# Fitting an antibody to a DUF4440 domain-containing protein

The site on this DUF4440 domain-containing protein posed a problem of mixed chemistry. Acidic, basic and hydrophobic side chains lay close together across helix, strand and loop, so a binder had to cover nonpolar surface while compensating any polar groups it shielded from water.

Target sequence: MESHAVKEIIEAEEKLKTAMLNSDTIAFQDLLSDDLVFINHLGHRTSKQDDIALHSSGLLVIKSIRYHDFQVVPQKNVVLVYVNAEIKGSYNGALANGEFAFSRVWTKCKGNWQVISAHSTVITKTNC

Starting antibody Fv: VH: QVQLQESGPGLVKPSETLSLTCTVSGFIPKNLYIHWVRQAPGKGLEWLGVINTAGLKDYNTPFTSRLTISVDTSKNQFSLKLSSVTAADTAVYYCARETELALDHWGQGTLVTVSS VL: EIVLTQSPDFQSVTPKEKVTITCRASQSVSQALHWYQQKPDQSPKLLIKHIDILESGIPSRFSGSGSGTDFTLTINSLEAEDAATYYCQQSQSREPTFGQGTKLEIK

Co-folded model of the target and the binder:
């Protein structure tokens, strides 16, 4: 399960990244659990439907995502992902570039991996 | 399928600027990352930098004062400029595409010789 | 900078034997460790990504293992066309690095 699950999650994470870049709400329907709770970098709790609406309305537009510090931690029933992302994009027409730390919890439902919990926080740019 | 082709002069004089172009053909995804990697004759691979189609870039730290990487999305061209070259900069220069953090497609490489 | 140290630098090998190449990182690279093959006068080719995921079209005799800082590329039952230099590469940090390479030659 661990090695097979890690491969599946790397693929699922790539699909999620692509969906964010393309505002692919059909892909979000498949990749996000109906029970998703995402706590964004402002501390707001959002649902699957809220996240889809941000993309479908054009309020959130993501132009590029570069990952680093990518970590996959399989557990018995879920897979945990931690990743830092440098993002260029806009929110409500204003630039929203930044670097963010994400944690995501993936669960397998009827053979398909879905995100059931996610959290992001702003990374202060460090040059220390 | 993406294809990558490096081009540029084969010979550059010491102290001048080395200038290379990586031309990308095929399907160009929205978030395409192109890395530059070089290999001195008989030596290993040395990472130089990365840029994406939105202009987000990182450089290998020792090269930050001499290296400029850029993109022209209208021509699907990624460019590298390395200033103040010496014989130590003689190498085969590669461009490579990143997918899932790995470099899954590489150009054929172009040899640049720094010589008087 | 994350330094990757490969071992051995060079190995002369007999066809059908099992070959192992190690890569040790100066700090953890988590899952972001990849292996490349470079035949003489050719570009590098991705073999294995993320420690143990075989790239499409790569023969199943190639495998990867390891975690954190210690990684191994294994060629099970070496073939003549596997004579090449092998590099590990980390992409965990913003500045990816390569190991120094391991050259395999056929006896």
């Amino acid at each position: 399960m661990e090695s097979h699950a890690v491969k599946e999650i790397i693929e699922a994470e790539e699909k999620l990244k692509t969906a964010m870049l393309n505002s692919d709400t059909i892909a979000f329907q498949d990749l996000l659990s109906d029970d998703l709770v995402f706590i964004n970098h402002l501390g707001h709790r959002t649902s699957k439907q809220d996240d889809i609406a941000l993309h479908s309305s054009g309020l959130l537009v993501i132009k590029s995502i570069r990952y680093h510090d990518f970590q996959v931690v399989p557990q018995k029933n879920v897979v945990l992902v931690y990743v830092n992302a440098e993002i260029k994009g806009s929110y409500n027409g204003a630039l929203a570039n930044g670097e963010f730390a994400f944690s995501r919890v993936w669960t397998k439902c009827k053979g398909n991996w879905q995100v059931i919990s996610a959290h992001s926080t702003v990374i202060t740019k460090t040059n220390c | 399928q993406v294809q990558l082709q490096e081009s540029g002069p084969g010979l550059v004089k010491p102290s001048e600027t080395l200038s290379l172009t990586c031309t990308v053909s095929g399907f160009i995804p929205k978030n395409l990352y192109i890395h530059w990697v070089r290999q001195a004759p008989g030596k290993g691979l040395e990472w130089l930098g990365v840029i994406n189609t939105a202009g987000l870039k990182d450089y290998n730290t020792p090269f930050t004062s001499r290296l400029t990487i850029s993109v022209d999305t209208s021509k699907n061209q990624f460019s590298l400029k390395l200033s103040s070259v010496t014989a130590a900069d003689t190498a085969v220069y590669y461009c490579a595409r990143e997918t899932e953090l790995a470099l899954d497609h590489w150009g054929q490489g172009t040899l640049v010789t720094v010589s008087s | 900078e994350i330094v990757l140290t490969q071992s051995p630098d060079f190995q002369s090998v007999t066809p059908k034997e099992k070959v192992t190449i190690t890569c040790r990182a100066s700090q953890s690279v988590s899952q972001a460790l990849h292996w490349y093959q470079q035949k003489p006068d050719q570009s590098p080719k991705l073999l294995i990504k993320h420690i143990d995921i075989l790239e499409s079209g790569i023969p199943s005799r190639f495998s990867g293992s390891g975690s954190g800082t210690d990684f191994t590329l294994t060629i099970n039952s070496l073939e003549a066309e596997d004579a090449a230099t092998y590099y590990c590469q980390q992409s965990q940090s913003r500045e990816p690095t390569f190991g120094q390479g391991t050259k395999l030659e056929i006896k």

All structures and binding outcomes here were computed, not measured. H: and L: mark the binder's heavy and light chains, and unprefixed residues belong to the target. Numbering is sequential along each chain.

## Round 1: H:K30F and H:A54Y

Following H:K30F and H:A54Y, the predicted complex was far less stable than the starting one. H:Lys30 in CDR-H1 had hydrogen-bonded to the Leu21 backbone, and the backbone of H:Ala54 in CDR-H2 to Lys88. The aromatic replacements may have crowded these spots, but the variant could not be placed reliably on the target. The starting design remained the running best.

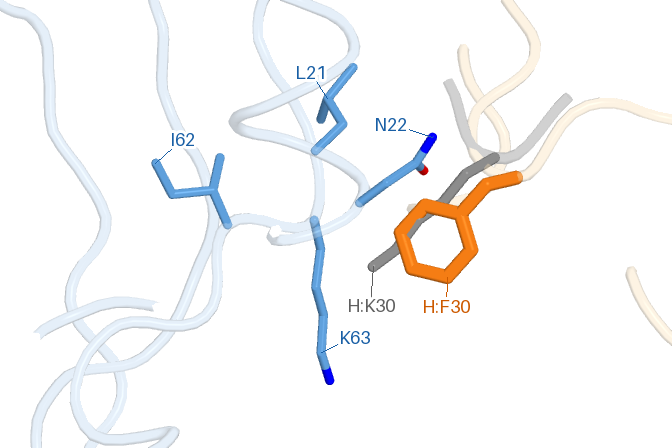
H:K30F is shown near Leu21 and Asn22, with the old side chain gray, the new one orange and target residues blue. Only one of the repeated predictions is pictured each time, with dashes for its possible hydrogen bonds; the text goes by what most predictions agree on, which may be fewer bonds.

## Round 2: H:D58K and H:L101Q

H:D58K and H:L101Q rendered the modelled binder far less sticky and were dropped. H:Asp58 in CDR-H2 had formed a salt bridge with Arg66, while H:Leu101 in CDR-H3 had rested against Tyr67 and Phe70. No dependable binding geometry emerged, although charge repulsion and lost hydrophobic packing were both plausible causes.

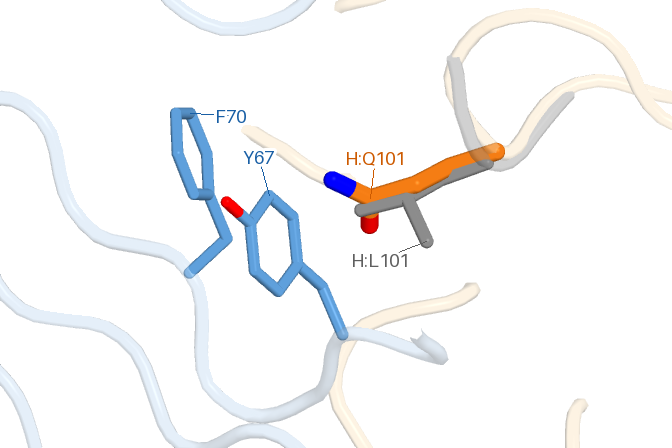
H:L101Q is shown beside Tyr67 and Phe70.

## Round 3: H:Y33W and L:R94K

When H:Y33W and L:R94K were applied, predicted binding persisted almost unchanged. In CDR-H1, tryptophan still lay against Arg66 but lacked tyrosine's Ile65 packing and its hydrogen bonds to the Ile65 and Arg66 backbone. In CDR-L3, lysine kept the Glu99 salt bridge while losing arginine's bonds to Glu86 and His68. Reduced repulsion from Arg66 and Lys125 may have compensated. Neither substitution was retained.

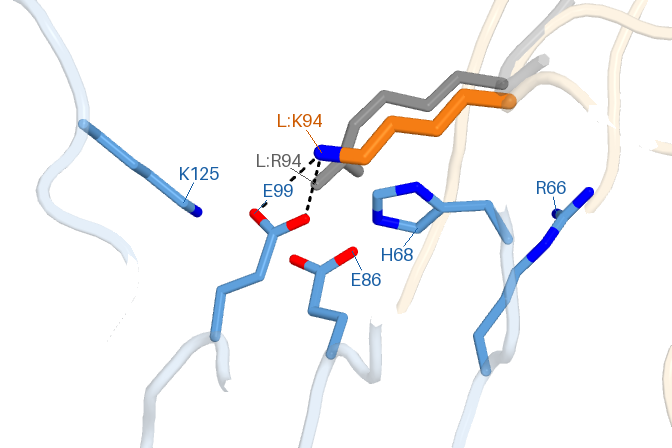
L:R94K appears among Arg66, His68, Glu86, Glu99 and Lys125.

## Round 4: L:Q31E and L:Q92F

With L:Q31E and L:Q92F engineered in, the binder was predicted to be an essentially unchanged partner. L:Glu31 in CDR-L1 settled against Val6, and L:Phe92 in CDR-L3 reached Phe70 while preserving the backbone hydrogen bond with Asp69. H:Leu101 lost contact with Tyr67, perhaps offsetting those gains, and the starting design stood.

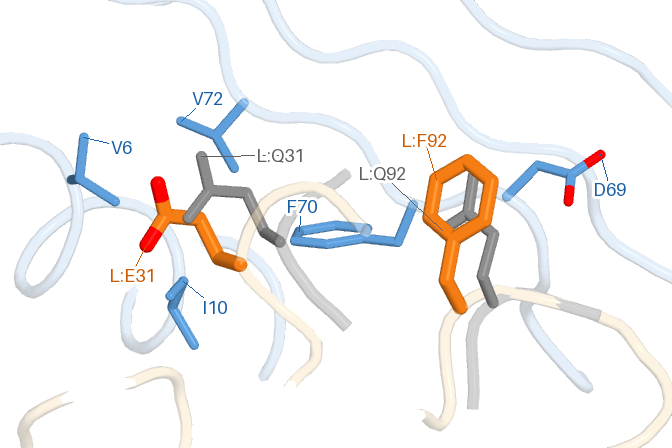
L:Q92F and L:Q31E appear with Val6, Asp69 and Phe70.

## Round 5: H:N31G and L:R94K

Following H:N31G and L:R94K, the computed complex was more stable, and this variant became the running best. Glycine in CDR-H1 gave up asparagine's packing against Leu21 and Ser64 and its hydrogen bond to the Ile65 backbone. L:Lys94 held His68 and Glu99, and its backbone bonded to Arg66, but the Glu86 salt bridge disappeared, as did H:Leu101's contact with Tyr67. These contacts did not readily explain the gain; glycine may have relieved loop strain.

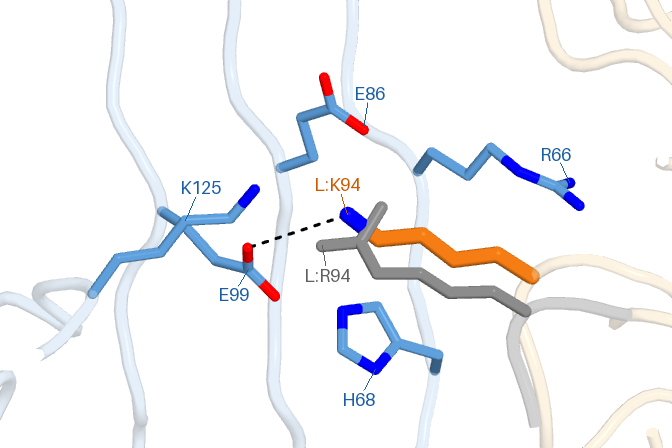
L:R94K is drawn with Arg66, His68, Glu86 and Glu99.

## Round 6: H:G55F and H:L56I

H:G55F and H:L56I made the binder less sticky in the prediction and were discarded. In CDR-H2, H:Phe55 found no lasting partner, while H:Ile56 kept leucine's contacts with Ser64 and Lys88 but lost Arg66 and Glu86. H:Tyr33 also released Ile65. A poorer fit along these strands probably outweighed a new hydrogen bond from L:Gln92 to the Phe70 backbone.

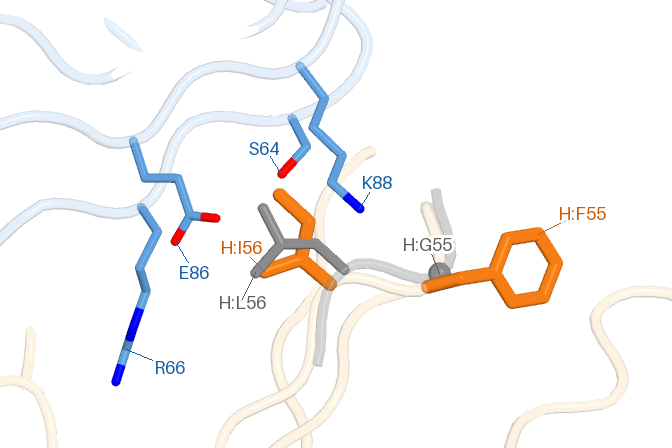
H:L56I and H:G55F are shown with Ser64, Arg66, Glu86 and Lys88.

## Round 7: H:K30V and L:P96D

When H:K30V and L:P96D were applied, binding was expected to weaken greatly. Valine's side chain could not replace lysine's hydrogen bond to Leu21, and aspartate removed a CDR-L3 proline that only grazed Arg66 but may have shaped the loop. The modelled arrangement was too uncertain to reveal new contacts, and both substitutions were dropped.

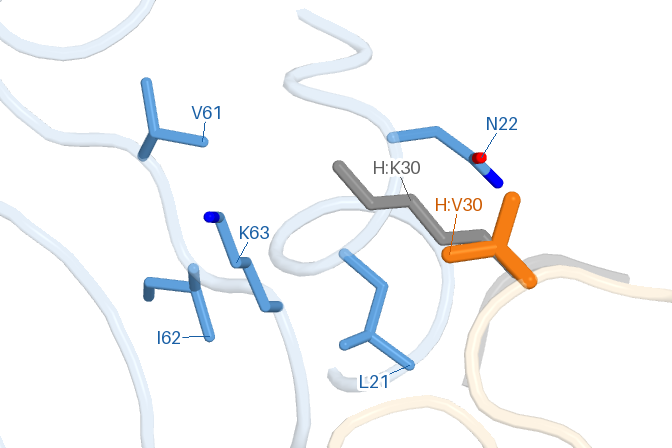
H:K30V appears near Leu21, Asn22 and Lys63.

## Round 8: L:Q92Y and L:K94R

With L:Q92Y and L:K94R, the target was predicted to find the binder about as tight a partner as before. Tyrosine added packing against Phe70, while L:Ser30 met Gln71 and L:Gln31 met Val6. Arginine regained bonds to His68 and Glu86 but approached the positive Lys125, possibly cancelling the benefit. The round 5 design remained the running best.

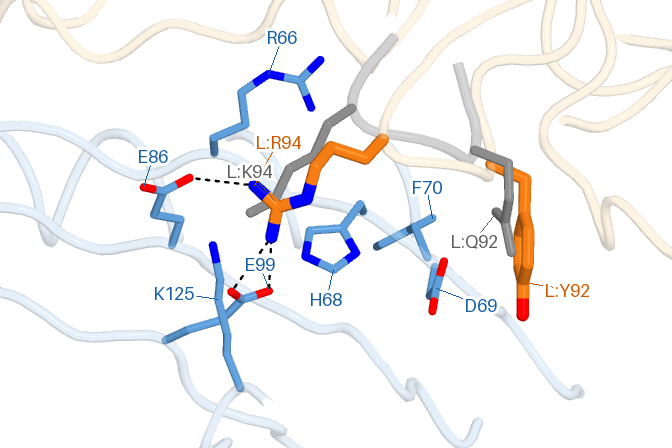
L:K94R and L:Q92Y are drawn with His68, Phe70, Glu86 and Lys125.

## Round 9: H:N52D and L:Q92Y

Following H:N52D and L:Q92Y, the predicted complex was far more stable, and both were carried forward. H:Asp52 in CDR-H2 preserved asparagine's hydrogen bond to Ser64, and L:Tyr92 again reached Phe70. H:Val50 gained contact with Arg66, L:Ser30 with Gln71, and L:Gln31 with the Phe70 backbone, although H:Glu98 lost its salt bridge to Arg66. The new negative charge may have suited nearby Lys63, Arg66 and Lys88, but neither substitution was tested alone.

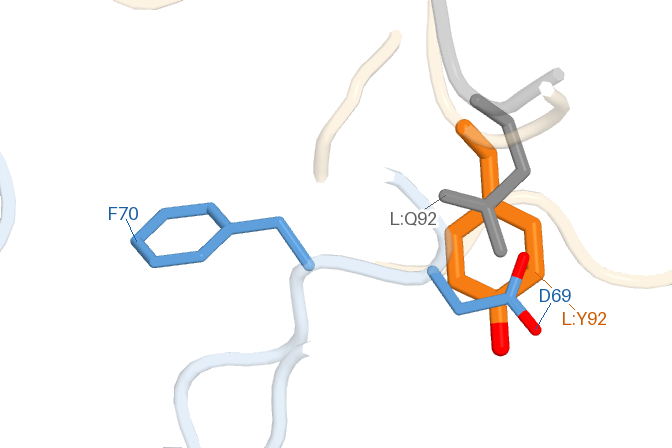
L:Q92Y is shown beside Asp69 and Phe70.

## Round 10: H:K30T and L:S93H

H:K30T and L:S93H left the modelled binder about as sticky as the running best. Threonine maintained packing against Leu21 and added a hydrogen bond to Asn22, whereas histidine in CDR-L3, like serine, merely brushed His68. H:Glu100 also met Glu11. The extra contacts brought no evident advantage, and the pair was not kept.

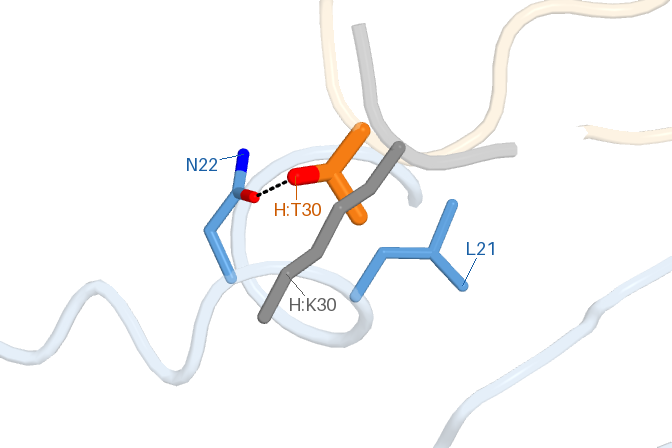
H:K30T appears with Leu21 and Asn22.

## Round 11: L:H50I and L:K94E

When L:H50I and L:K94E were applied, predicted binding weakened sharply. Isoleucine in CDR-L2 lost histidine's packing against the helical Ile10. Glutamate forfeited lysine's salt bridges to Glu86 and Glu99 and placed a negative charge beside Glu99, a likely source of repulsion. L:Gln31 and L:Tyr92 also released Phe70. The round 9 design stood.

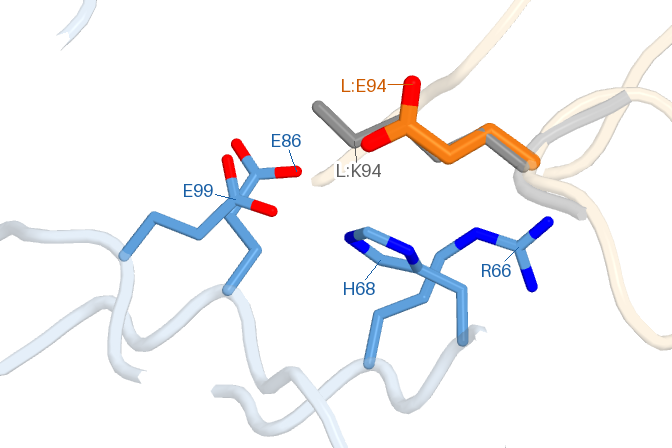
L:K94E is drawn among Arg66, His68, Glu86 and Glu99.

## Round 12: H:Y33N and H:E100V

With H:Y33N and H:E100V built in, the binder was computed to be a comparable partner. Asparagine exchanged tyrosine's packing and backbone bonds for a hydrogen bond to Arg66. Valine in CDR-H3 covered Ile10 and Glu14 as glutamate had, suggesting that this packing needed no charge. Elsewhere, H:Leu101 regained Tyr67 while L:Gln31 lost its bonds to the target backbone. Neither substitution was retained.

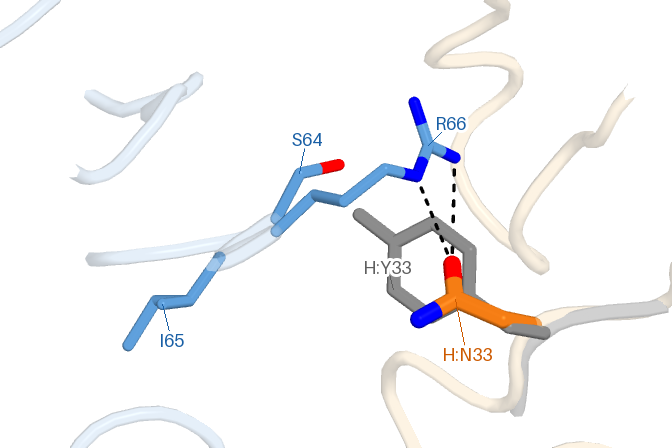
H:Y33N is shown with Ser64, Ile65 and Arg66.

## Round 13: L:Q31N and L:A32L

Following L:Q31N and L:A32L, the modelled complex was less stable, and both were discarded. L:Gln31 had lain against Val72 and hydrogen-bonded to the backbone of Phe70 and Val72; asparagine, one methylene shorter, apparently could not reach. Next door in CDR-L1, leucine met Phe70 where alanine had made no persistent contact, but this seemingly failed to compensate.

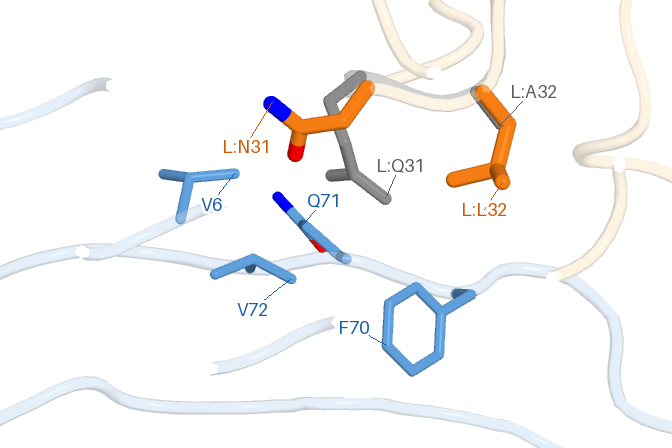
L:Q31N and L:A32L appear near Val6, Phe70 and Val72.

## Round 14: H:E100R and L:Y92R

H:E100R and L:Y92R rendered the binder far less sticky in the prediction and were dropped. The arginines formed salt bridges with Glu11 and Asp69, respectively. However, L:Arg92 lacked tyrosine's packing against Phe70, and L:Gln31 lost its hold on Phe70 and Val72. Salt bridges often barely repay the cost of stripping water from their charges, which may explain why these did not offset the losses.

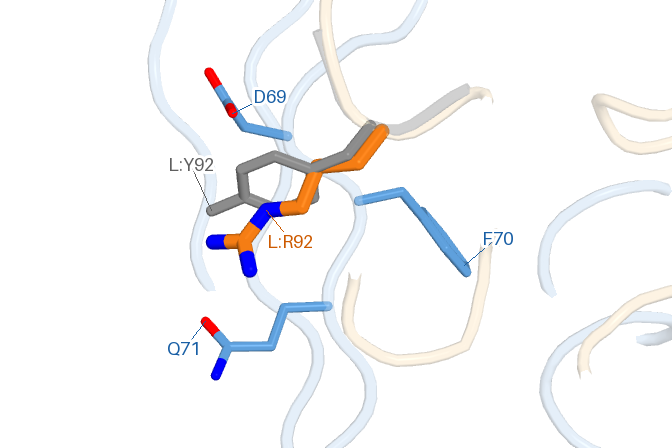
L:Y92R is drawn beside Asp69, Phe70 and Gln71.

## Round 15: H:Y33L and L:P96W

When H:Y33L and L:P96W were applied, binding was expected to strengthen, and the variant became the running best. Leucine stayed against Arg66 while giving up Ile65 and tyrosine's hydrogen bonds. Tryptophan, like proline, only skimmed Arg66, and H:Leu101 recovered Tyr67. Better packing between the binder's own loops may have contributed, but the target contacts left the gain largely unexplained.

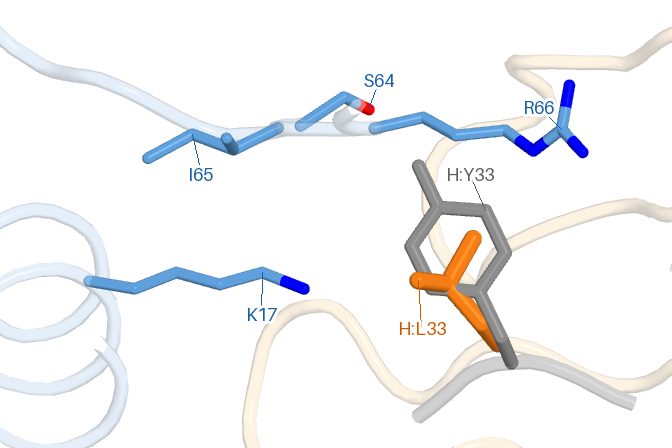
H:Y33L is shown with Lys17, Ser64, Ile65 and Arg66.

## What the target wanted from a binder

The best design combined H:N31G, H:Y33L, H:N52D, L:Q92Y, L:R94K and L:P96W. It was predicted to bind far better than the start, through a confidently modelled interface.

Final sequence: VH: QVQLQESGPGLVKPSETLSLTCTVSGFIPKGLLIHWVRQAPGKGLEWLGVIDTAGLKDYNTPFTSRLTISVDTSKNQFSLKLSSVTAADTAVYYCARETELALDHWGQGTLVTVSS VL: EIVLTQSPDFQSVTPKEKVTITCRASQSVSQALHWYQQKPDQSPKLLIKHIDILESGIPSRFSGSGSGTDFTLTINSLEAEDAATYYCQQSYSKEWTFGQGTKLEIK

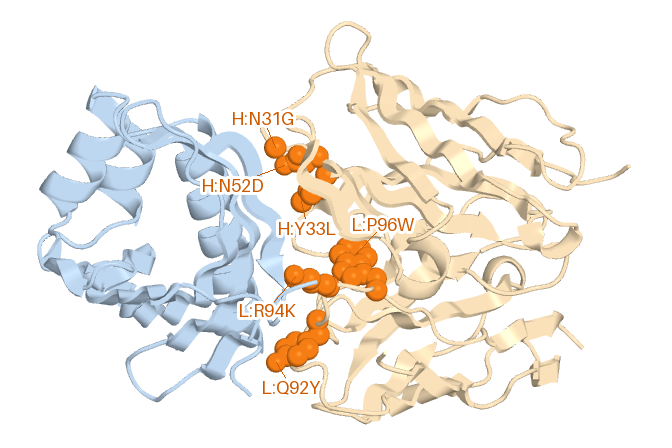
The final complex is shown with the target pale blue, the binder pale orange and side chains that differ from the start as orange spheres.

Along the target's strands, the predictions favored aliphatic side chains around Arg66, supplied by H:Leu33, H:Val50 and H:Leu56. They also favored polar partners there: H:Asp52 for Ser64, H:Asp58 for Arg66, and L:Lys94 for Glu86 and Glu99. Around Phe70, the preferred combination was hydrophobic H:Leu101, aromatic L:Tyr92 and L:Gln31, whose amide reached the target backbone. H:Lys30, H:Glu100, L:His50 and L:Ile53 covered the helices, with threonine and valine apparently tolerated at the first two, respectively.

Because substitutions came in pairs, individual penalties remained inferences. The predictions disfavored variants that reversed the charge of H:Asp58 or L:Lys94, added aromatic bulk at H:Ala54 or H:Gly55, put an acid in place of L:Pro96, shortened L:Gln31, or traded Phe70 packing for salt bridges.